Side-chain swaps in a minibinder against SsgB

The target is the sporulation-specific cell division protein SsgB from Actinomycetes.

Target sequence: MARSHNEPDRDVRSSEQDCADLSLRMWRHVSHYETLPIQARFSYDHAQPLEVRVEFFNDVGGAVTWVLSRDLLVTGLHRPSGDGDIRIWPPCRHHGGDSLWMFLQGRTDVALLEGRVDPLRAWLDETLRSVPFGTEGLSMDWDEAFAHVLAQGDR

Starting binder sequence: SVVEMAIEVAVYWGEDNGVIIDEELRETVRKILALLDEGSEEGRRAAQELIDKYPQLREVFQPFL

Predicted structure:
């Protein structure tokens, strides 16, 4: 019926992992007068319940992946949040009141991204209904999470 | 620059939420971002001291990132 079209390739094979991906158009601000469209795909894996994975696709076929704290994203819906390389601001009246802002600091460049907050909020709410705050340990694969930390190089 | 546009986003959010942003405070925000971008322990410590000195900036920039 009036369903979201944020999933061009829906995969409903697993009911326990069926927080569908969010496909969100965003805008990269390169100057005060130039913005570039960028597509983002947010995904949430119950086995890694503290994180959200975001893939950013550009027009030349490249993709960059960021792993964000879910708590950081949820906090950013209503107050500034961030760590190290990431800053998030919720909507404000100066910008029309409907956009969330992300500032990402990569090793060689920075990006300022804008996206509509409502689709992101709705998607995050779905992940929270599936794995509420305070219950993440019940769904986490502790052996995999520990192995992931040990396999990471220096940062 | 993109960094200056990010500062503007932070400033405008602050103004909507009662943080008074004059030109001196904008300079402080620029200094904080520059210190954090260095990635050094000393830069991070210095940035935290500036954030602590201006309590309104805590909501804008999470202390110690």
């Amino acid at each position: 019926m009036a369903r979201s079209h944020n999933e061009p390739d829906r995969d409903v094979r697993s009911s326990e992992q069926d927080c569908a991906d969010l496909s969100l158009r965003m805008w990269r601000h390169v100057s005060h007068y130039e913005t570039l469209p960028i597509q983002a795909r947010f995904s949430y894996d119950h086995a890694q319940p503290l994180e959200v994975r975001v893939e950013f696709f550009n027009d030349v076929g490249g993709a960059v992946t960021w792993v964000l704290s879910r708590d950081l994203l949820v906090t950013g819906l209503h107050r500034p949040s961030g760590d190290g390389d990431i800053r998030i601001w919720p909507p404000c009246r100066h910008h029309g009141g409907d956009s969330l802002w992300m500032f990402l600091q990569g090793r060689t460049d920075v990006a300022l991204l804008e996206g509509r907050v409502d689709p992101l909020r709705a998607w995050l709410d779905e992940t929270l209904r599936s794995v509420p705050f305070g219950t993440e340990g019940l769904s986490m694969d502790w052996d995999e999470a520990f192995a992931h930390v040990l396999a990471q190089g220096d940062r | 620059s993109v960094v200056e546009m990010a500062i503007e986003v932070a400033v405008y959010w602050g103004e909507d939420n009662g943080v008074i942003i004059d030109e001196e405070l904008r300079e402080t925000v620029r200094k904080i971002l520059a210190l954090l971008d260095e990635g050094s322990e000393e830069g991070r410590r210095a940035a935290q001291e500036l954030i602590d000195k201006y309590p309104q900036l805590r909501e804008v920039f999470q202390p110690f990132l």

All structures and binding outcomes here come from prediction, and none has been measured.

1. E8R, A10L and F61A vs. the starting design: predicted to be much weaker. Before the swaps, binder Glu8 hydrogen-bonds to target His32, binder Ala10 rests on target Trp89, and binder Phe61 grazes target Arg87 and Trp89. The variant cannot be placed confidently on the target. Reversing a charge near His32 or crowding Trp89 could be responsible, but the effects are not separable. The starting sequence remains the working design.

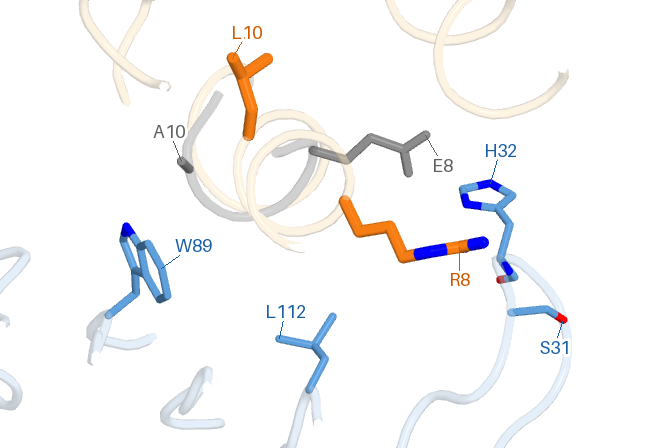
E8R and A10L near target Ser31, His32, Trp89 and Leu112, with old side chains in gray, new ones in orange and target residues in blue. Each close-up shows one of several predicted models, with close polar atoms joined by dashes; only those that persist from model to model count as bonds in the text.

2. With V19L, this binder is predicted to grip the target about the same. Position 19 lies in a binder loop, where neither valine nor the larger leucine makes lasting contact with the target. Elsewhere, binder Pro63 comes to lie against target Arg87 and binder Phe64 against target Phe103, without evident benefit. The swap is not kept.

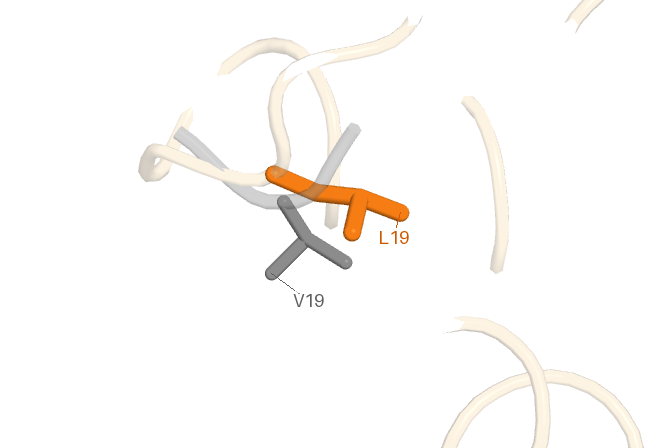
V19L on the binder, with no target residue near enough to be drawn.

3. As for L36W, the variant is expected to bind about as tightly as the working design. Binder Leu36, in helix 2, only brushes target Arg87, and tryptophan finds no stable partner. An indole ring can stack against arginine, but no such pairing appears here. Leu36 stays.

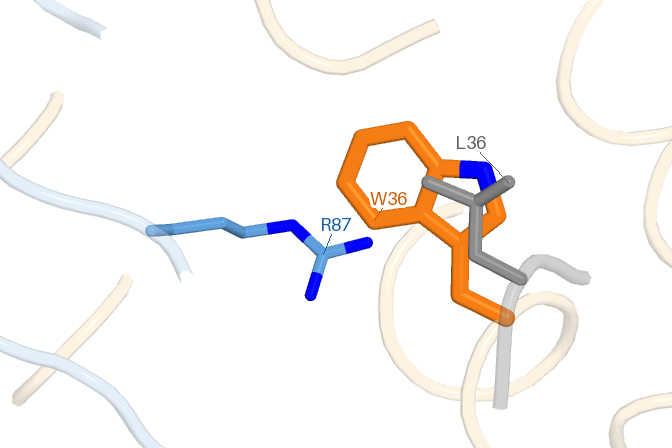
L36W beside target Arg87.

4. V2G, V9S and V60Y are evaluated together. This binder is predicted to bind far more weakly than the working design. In binder helix 1, Val2 originally sits against target Val110, Ala111 and Leu112, and Val9 against target Trp89 and Trp101; binder Val60, in helix 4, skims target Pro80 and Trp89. No reliable complex emerges for the variant. Glycine and serine plausibly leave nonpolar target surface uncovered, although the bulky tyrosine may also interfere. All are discarded.

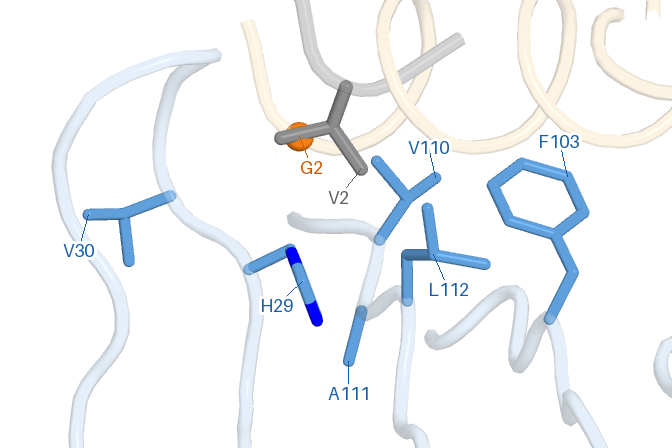
V2G, with the variant laid onto the earlier design's pose, near target Phe103, Val110, Ala111 and Leu112.

5. V2W vs. the working design: much weaker in the prediction. The fit of binder Val2 against target strand residues Val110, Ala111 and Leu112 gives way to a complex with no dependable arrangement. Because this swap stands alone, it suggests that hydrophobicity is not sufficient here, and that the site lacks room for an indole ring. Val2 is retained.

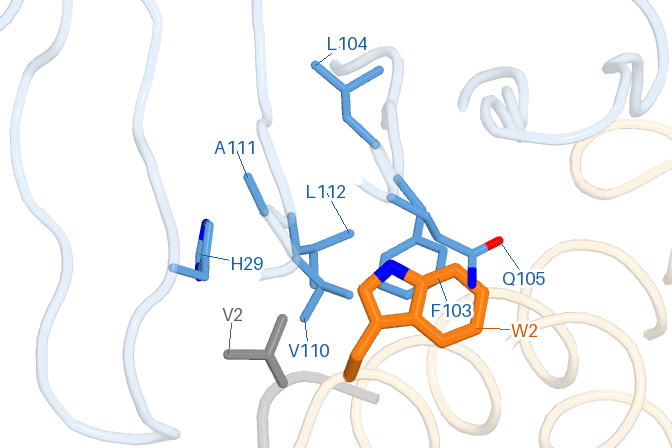
V2W, overlaid on the earlier design's pose, among target His29, Phe103, Val110, Ala111 and Leu112.

6. With A10Y, W13Y and F61Q, the modelled grip on the target is far worse. In the working design, binder Ala10 meets target Trp89, binder Trp13 lies against target Pro80 and Pro90, and binder Phe61 is peripheral. The variant's position on the target is uncertain. Tyrosine may be too large at position 10, or cover the proline rings less well at 13, while glutamine at 61 could disturb the binder's own packing. None is carried forward.

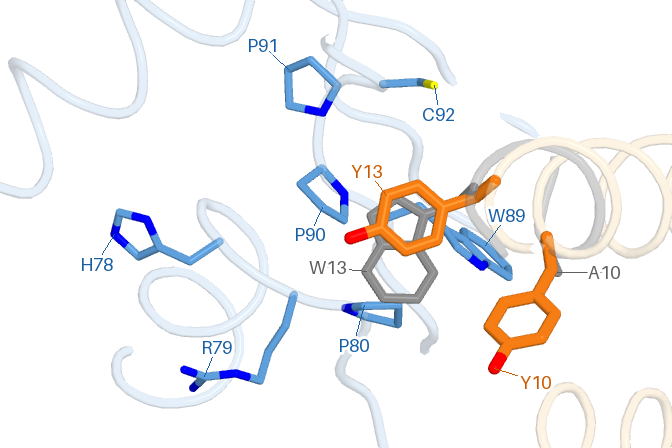
W13Y and A10Y with target Pro80, Trp89, Pro90 and their neighbours.

7. As for V3E, W13G and D16E, the variant is predicted to bind much more loosely, and it has no well-defined binding mode. Glycine removes the binder ring that covered target Pro80 and Pro90. Glutamate at binder position 3 puts a charge where valine lightly met nonpolar target Phe103 and Val110. D16E lengthens the side chain that formed a salt bridge with target Arg93 and a hydrogen bond to its backbone. Any of these could contribute, and all are dropped.

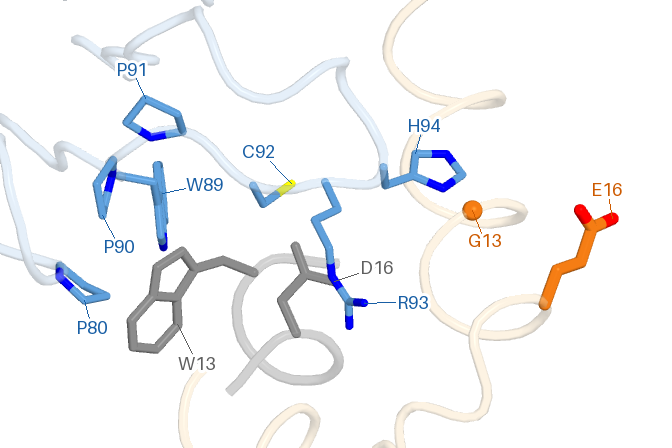
W13G and D16E, laid onto the earlier design's pose, near target Pro80, Pro90, Cys92 and Arg93.

8. V19L, D37N and F61L are evaluated together. This binder is predicted to bind far more strongly than the working design. In binder helix 2, Asp37 only grazed target Gln105, whereas Asn37 hydrogen-bonds to target Arg87. Binder Leu61 gives up the faint contacts of phenylalanine, and Leu19 stays clear of the target. In helix 4, binder Gln62 gains a hydrogen bond to the backbone of target Gly82, and binder Pro63 settles against target Ser81 and Arg87. Since V19L alone changed little, the gain probably involves the new amide, a reseated helix 4, or both, though no single swap can be credited. This variant becomes the working design.

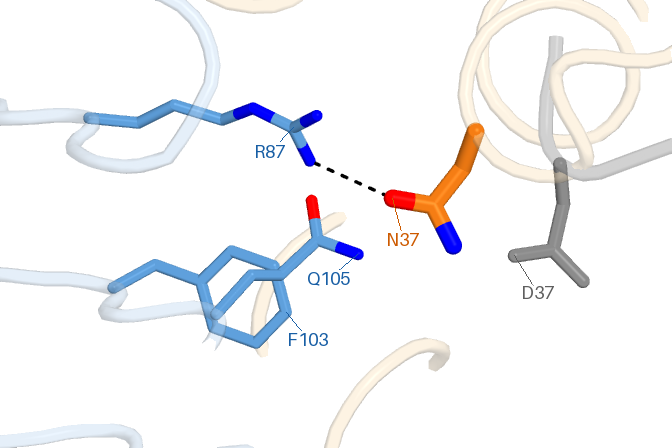
D37N, with the old binder laid onto the new pose, near target Arg87, Phe103 and Gln105.

9. V2I, A6V and F64N vs. the new working design: computed to be much weaker. Binder Val2 touched target Phe103, Val110 and Leu112, but Ile2 keeps only Val110. Binder Val6 adds target Trp89 and Leu112 to alanine's contact with Phe103. Binder Phe64 lay against target Arg87 and Trp89, whereas Asn64 merely brushes target Thr75 and Gly82, and the bond from binder Gln62 to Gly82 disappears. Losing the aromatic ring is a plausible cause, as is extra bulk shifting helix 1. The swaps are set aside.

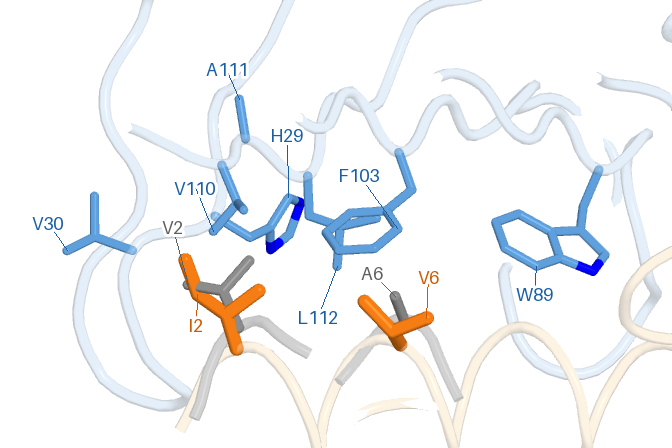
V2I and A6V facing target Trp89, Phe103, Val110 and Leu112.

10. With V3L, V9I and D16W, this binder is expected to grip the target far worse. Binder Val3 was marginal to target Phe103, while binder Val9 nestled among target Trp89, Trp101 and Leu112. The variant yields no trustworthy placement. Tryptophan cannot reproduce the salt bridge from binder Asp16 to target Arg93, and isoleucine may overfill the site at position 9, but their shares of the loss are unknown. The working design is unchanged.

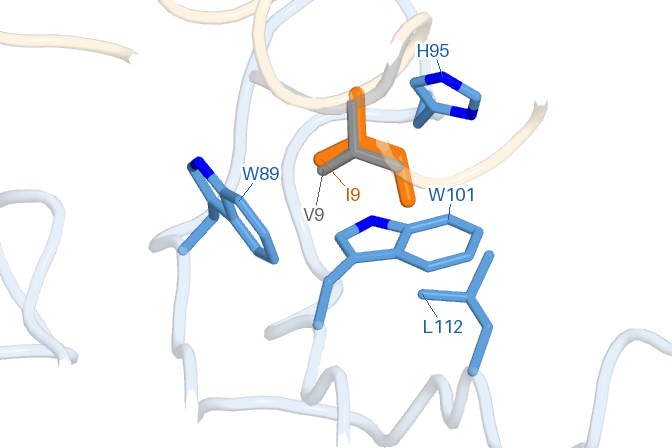
V9I among target Trp89, His95, Trp101 and Leu112.

11. As for A10E, the variant is modelled as binding much more loosely. The methyl group of binder Ala10 rests on target Trp89, and with glutamate the complex is no longer predicted with confidence. A longer, charged side chain probably cannot fit there and remain hydrated. A need for small size would also agree with the earlier leucine and tyrosine variants. Ala10 is kept.

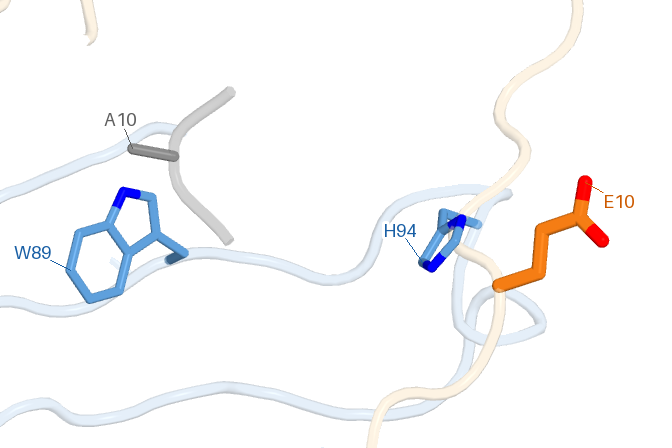
A10E, superimposed on the earlier design's pose, beside target Trp89 and His94.

12. Y12L, E59L and Q62L are evaluated together. Predicted binding is far weaker than for the working design. Binder Leu12 still meets target His94 and His95, as tyrosine did. In binder helix 4, Leu59 loses glutamate's light contact with target Arg79 and Pro80. Binder Leu62 only skims Pro80, giving up glutamine's contact with target Ser81 and its hydrogen bond to Gly82. This target loop may prefer polar partners, although Y12L could also contribute. None is adopted.

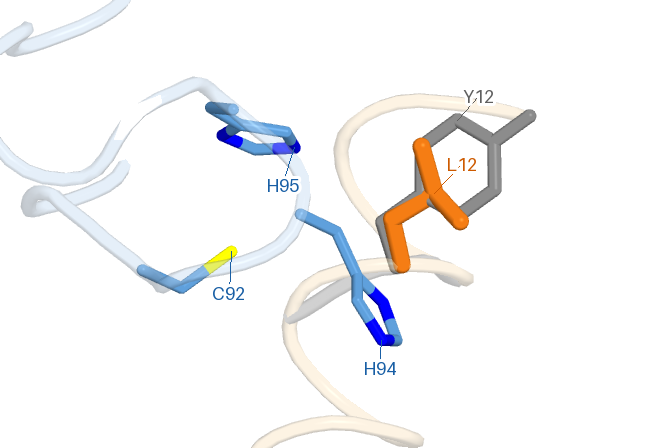
Y12L next to target Cys92, His94 and His95.

13. Y12M vs. the working design: predicted to be much weaker. Binder Met12 retains contact with target His94 and His95, and its backbone even hydrogen-bonds to His94; binder Glu8 also regains its bond to target His32. However, hydrogen bonds from the binder's Asp16 backbone to target Arg93 and from binder Gln62 to target Gly82 are lost, and binder Pro63 leaves target Ser81. The rigid tyrosine ring may seat the whole binder in a way that flexible methionine cannot. Tyr12 stays.

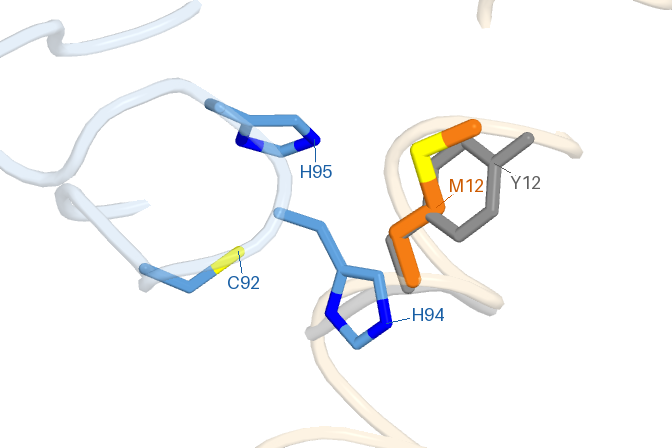
Y12M alongside target Cys92, His94 and His95.

14. With R26A, this binder is predicted to grip the target better. Position 26 lies in binder helix 2, and neither arginine nor alanine has a persistent target partner, so the contacts do not explain the gain. Alanine favors helices and might steady the binder's fold, but that is conjecture. R26A joins the working design.

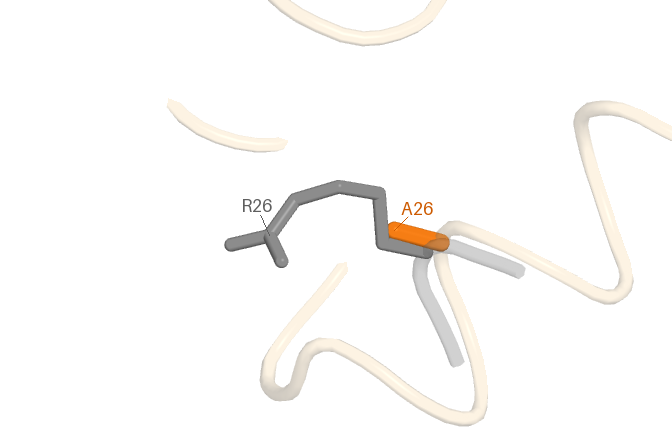
R26A on the binder, with no target residue within drawing distance.

15. As for E59D, the variant is expected to bind about as tightly as the updated working design. Binder Asp59, in helix 4, grazes target Arg79 and Pro80 just as glutamate does. Shortening the side chain appears to be tolerated, perhaps because a negative charge remains near the arginine. Glu59 is retained.

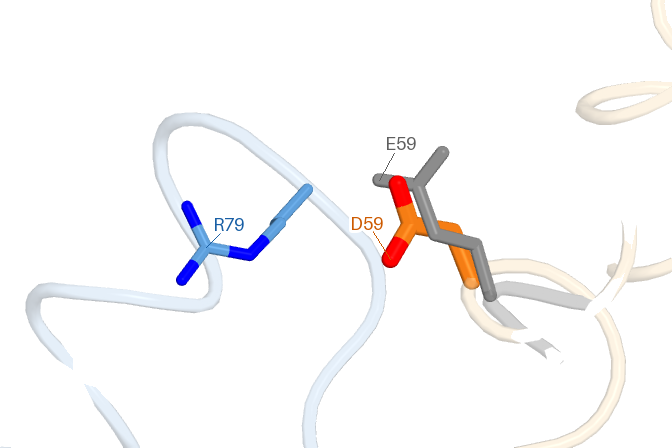
E59D near target Arg79.

16. V2Q, Y12F and P63N are evaluated together. This binder is computed to bind more weakly than the working design. Binder Gln2 keeps target Val110 but trades Ala111 and Leu112 for Val30, while binder Phe12 preserves contact with target His94 and His95. Binder Asn63 loses proline's backbone bond with target Gly84, but reaches target Trp89 and hydrogen-bonds to Ser81, Arg87 and Ile88. Binder Gln62 shifts its bond from target Gly82 to Pro80, and binder Asn37 loses its bond to target Arg87. The new polar contacts apparently fail to offset the losses, though no swap can be singled out. The variant is dropped.

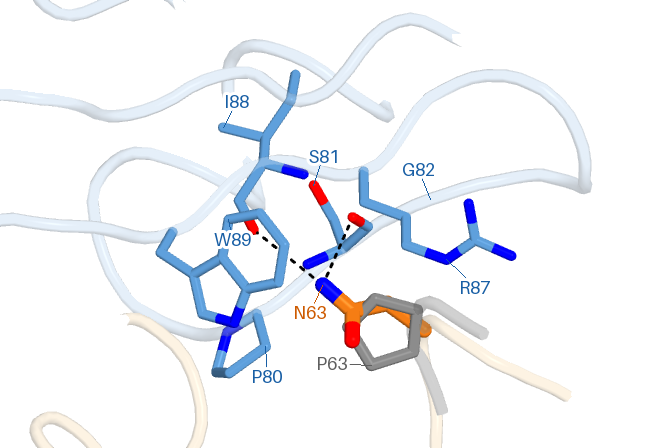
P63N among target Pro80, Ser81, Gly82, Arg87, Ile88 and Trp89.

17. M5H vs. the working design: weaker, as modelled. Binder Met5, in helix 1, lies along target His29, Ser31 and His32. Histidine keeps the target histidines but exchanges Ser31 for Leu112. A flexible, nonpolar methionine probably follows this surface more closely than a shorter, polar ring. Met5 stays.

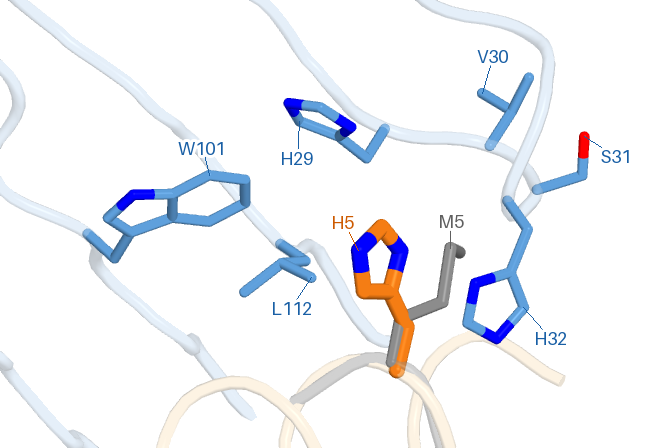
M5H facing target His29, Ser31, His32 and Leu112.

18. With E59G, the predicted grip on the target is far worse. Binder Glu59 has only glancing contact with target Arg79 and Pro80, and glycine has no steady contact, a small change for so large an effect. Aspartate was tolerated and the leucine-containing variant was not, so negative charge near Arg79 may matter. Glycine may also loosen binder helix 4. The swap is not kept.

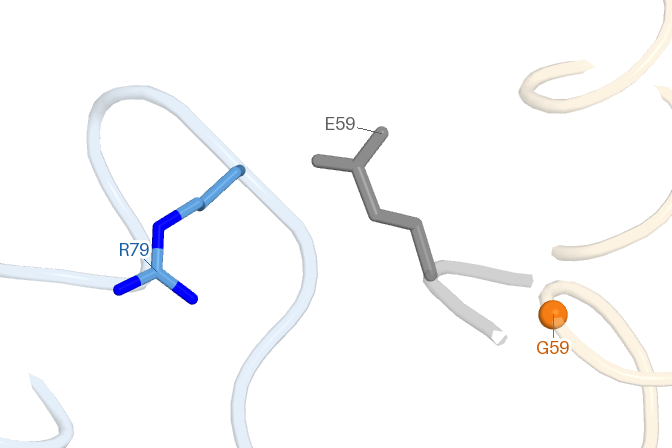
E59G beside target Arg79.

19. As for A10M, D16E and L61F, the variant is predicted to bind much more loosely. Binder Met10 still touches target Trp89. Binder Glu16 keeps the salt bridge with target Arg93, but its own backbone no longer bonds to that residue. Neither side chain at binder position 61 engages the target steadily. Binder Val3 also leaves target Phe103, and binder Gln62 loses its bond to target Gly82. The larger side chains may together displace the binder, and none is carried forward.

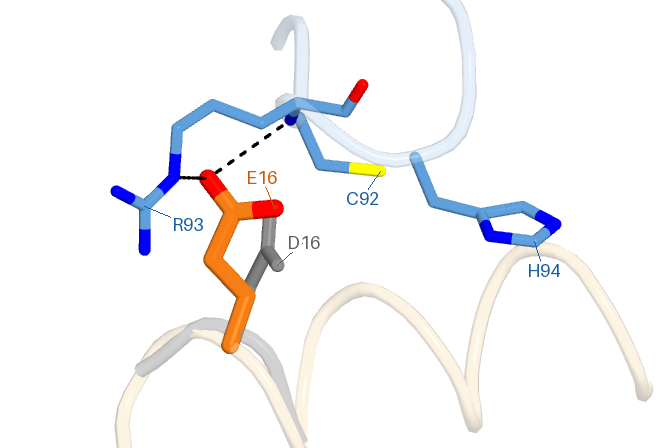
D16E with target Cys92, Arg93 and His94.

The best design overall is variant 14, which carries V19L, R26A, D37N and F61L. It is predicted to bind far more strongly than the starting design, and its interface is modelled with confidence.

Final binder sequence: SVVEMAIEVAVYWGEDNGLIIDEELAETVRKILALLNEGSEEGRRAAQELIDKYPQLREVLQPFL

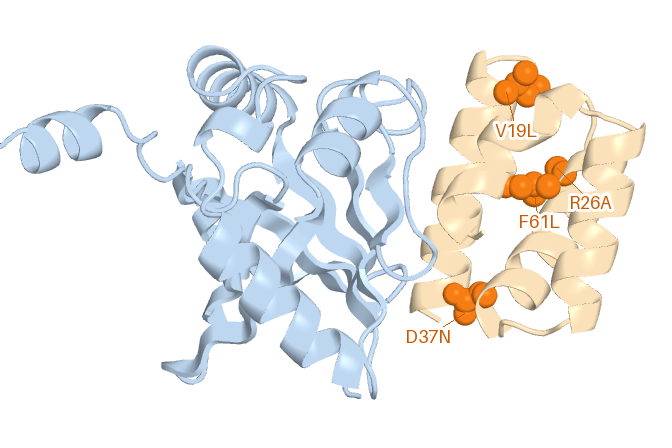
The whole final complex, with the target in pale blue, the binder in pale orange and side chains that differ from the start as orange spheres.

Against SsgB, the predictions favor a binder whose helix 1 presents compact nonpolar side chains to the target's strands: Val2 on target Val110, Ala111 and Leu112, Val3 and Ala6 on target Phe103, Val9 on target Trp89 and Trp101, and Ala10 on Trp89. Flexible binder Met5 suits target His29, Ser31 and His32. Toward the target's loops, they favor aromatic binder Tyr12 against target His94 and His95, binder Trp13 against target Pro80 and Pro90, and a short acid, binder Asp16, at target Arg93. Single swaps support the preferences at positions 2, 5, 10 and 12; the others rest on contacts and combined swaps.

Beyond helix 1, the favored design offers amides at binder positions 37 and 62 for hydrogen bonds to target Arg87 and the Gly82 backbone. The rings of binder Pro63 and Phe64 together cover target Pro80, Ser81, Arg87 and Trp89, and either acid serves at binder position 59. Binder Ala26 is favored without a steady target contact.

The predictions disfavor a bulky ring at binder position 2, histidine at 5, a long or charged side chain at 10, loss of the aromatic ring at 12, and glycine at 59. They also caution against judging a swap by its local contacts, since a new hydrogen bond can accompany losses elsewhere and weaker predicted binding.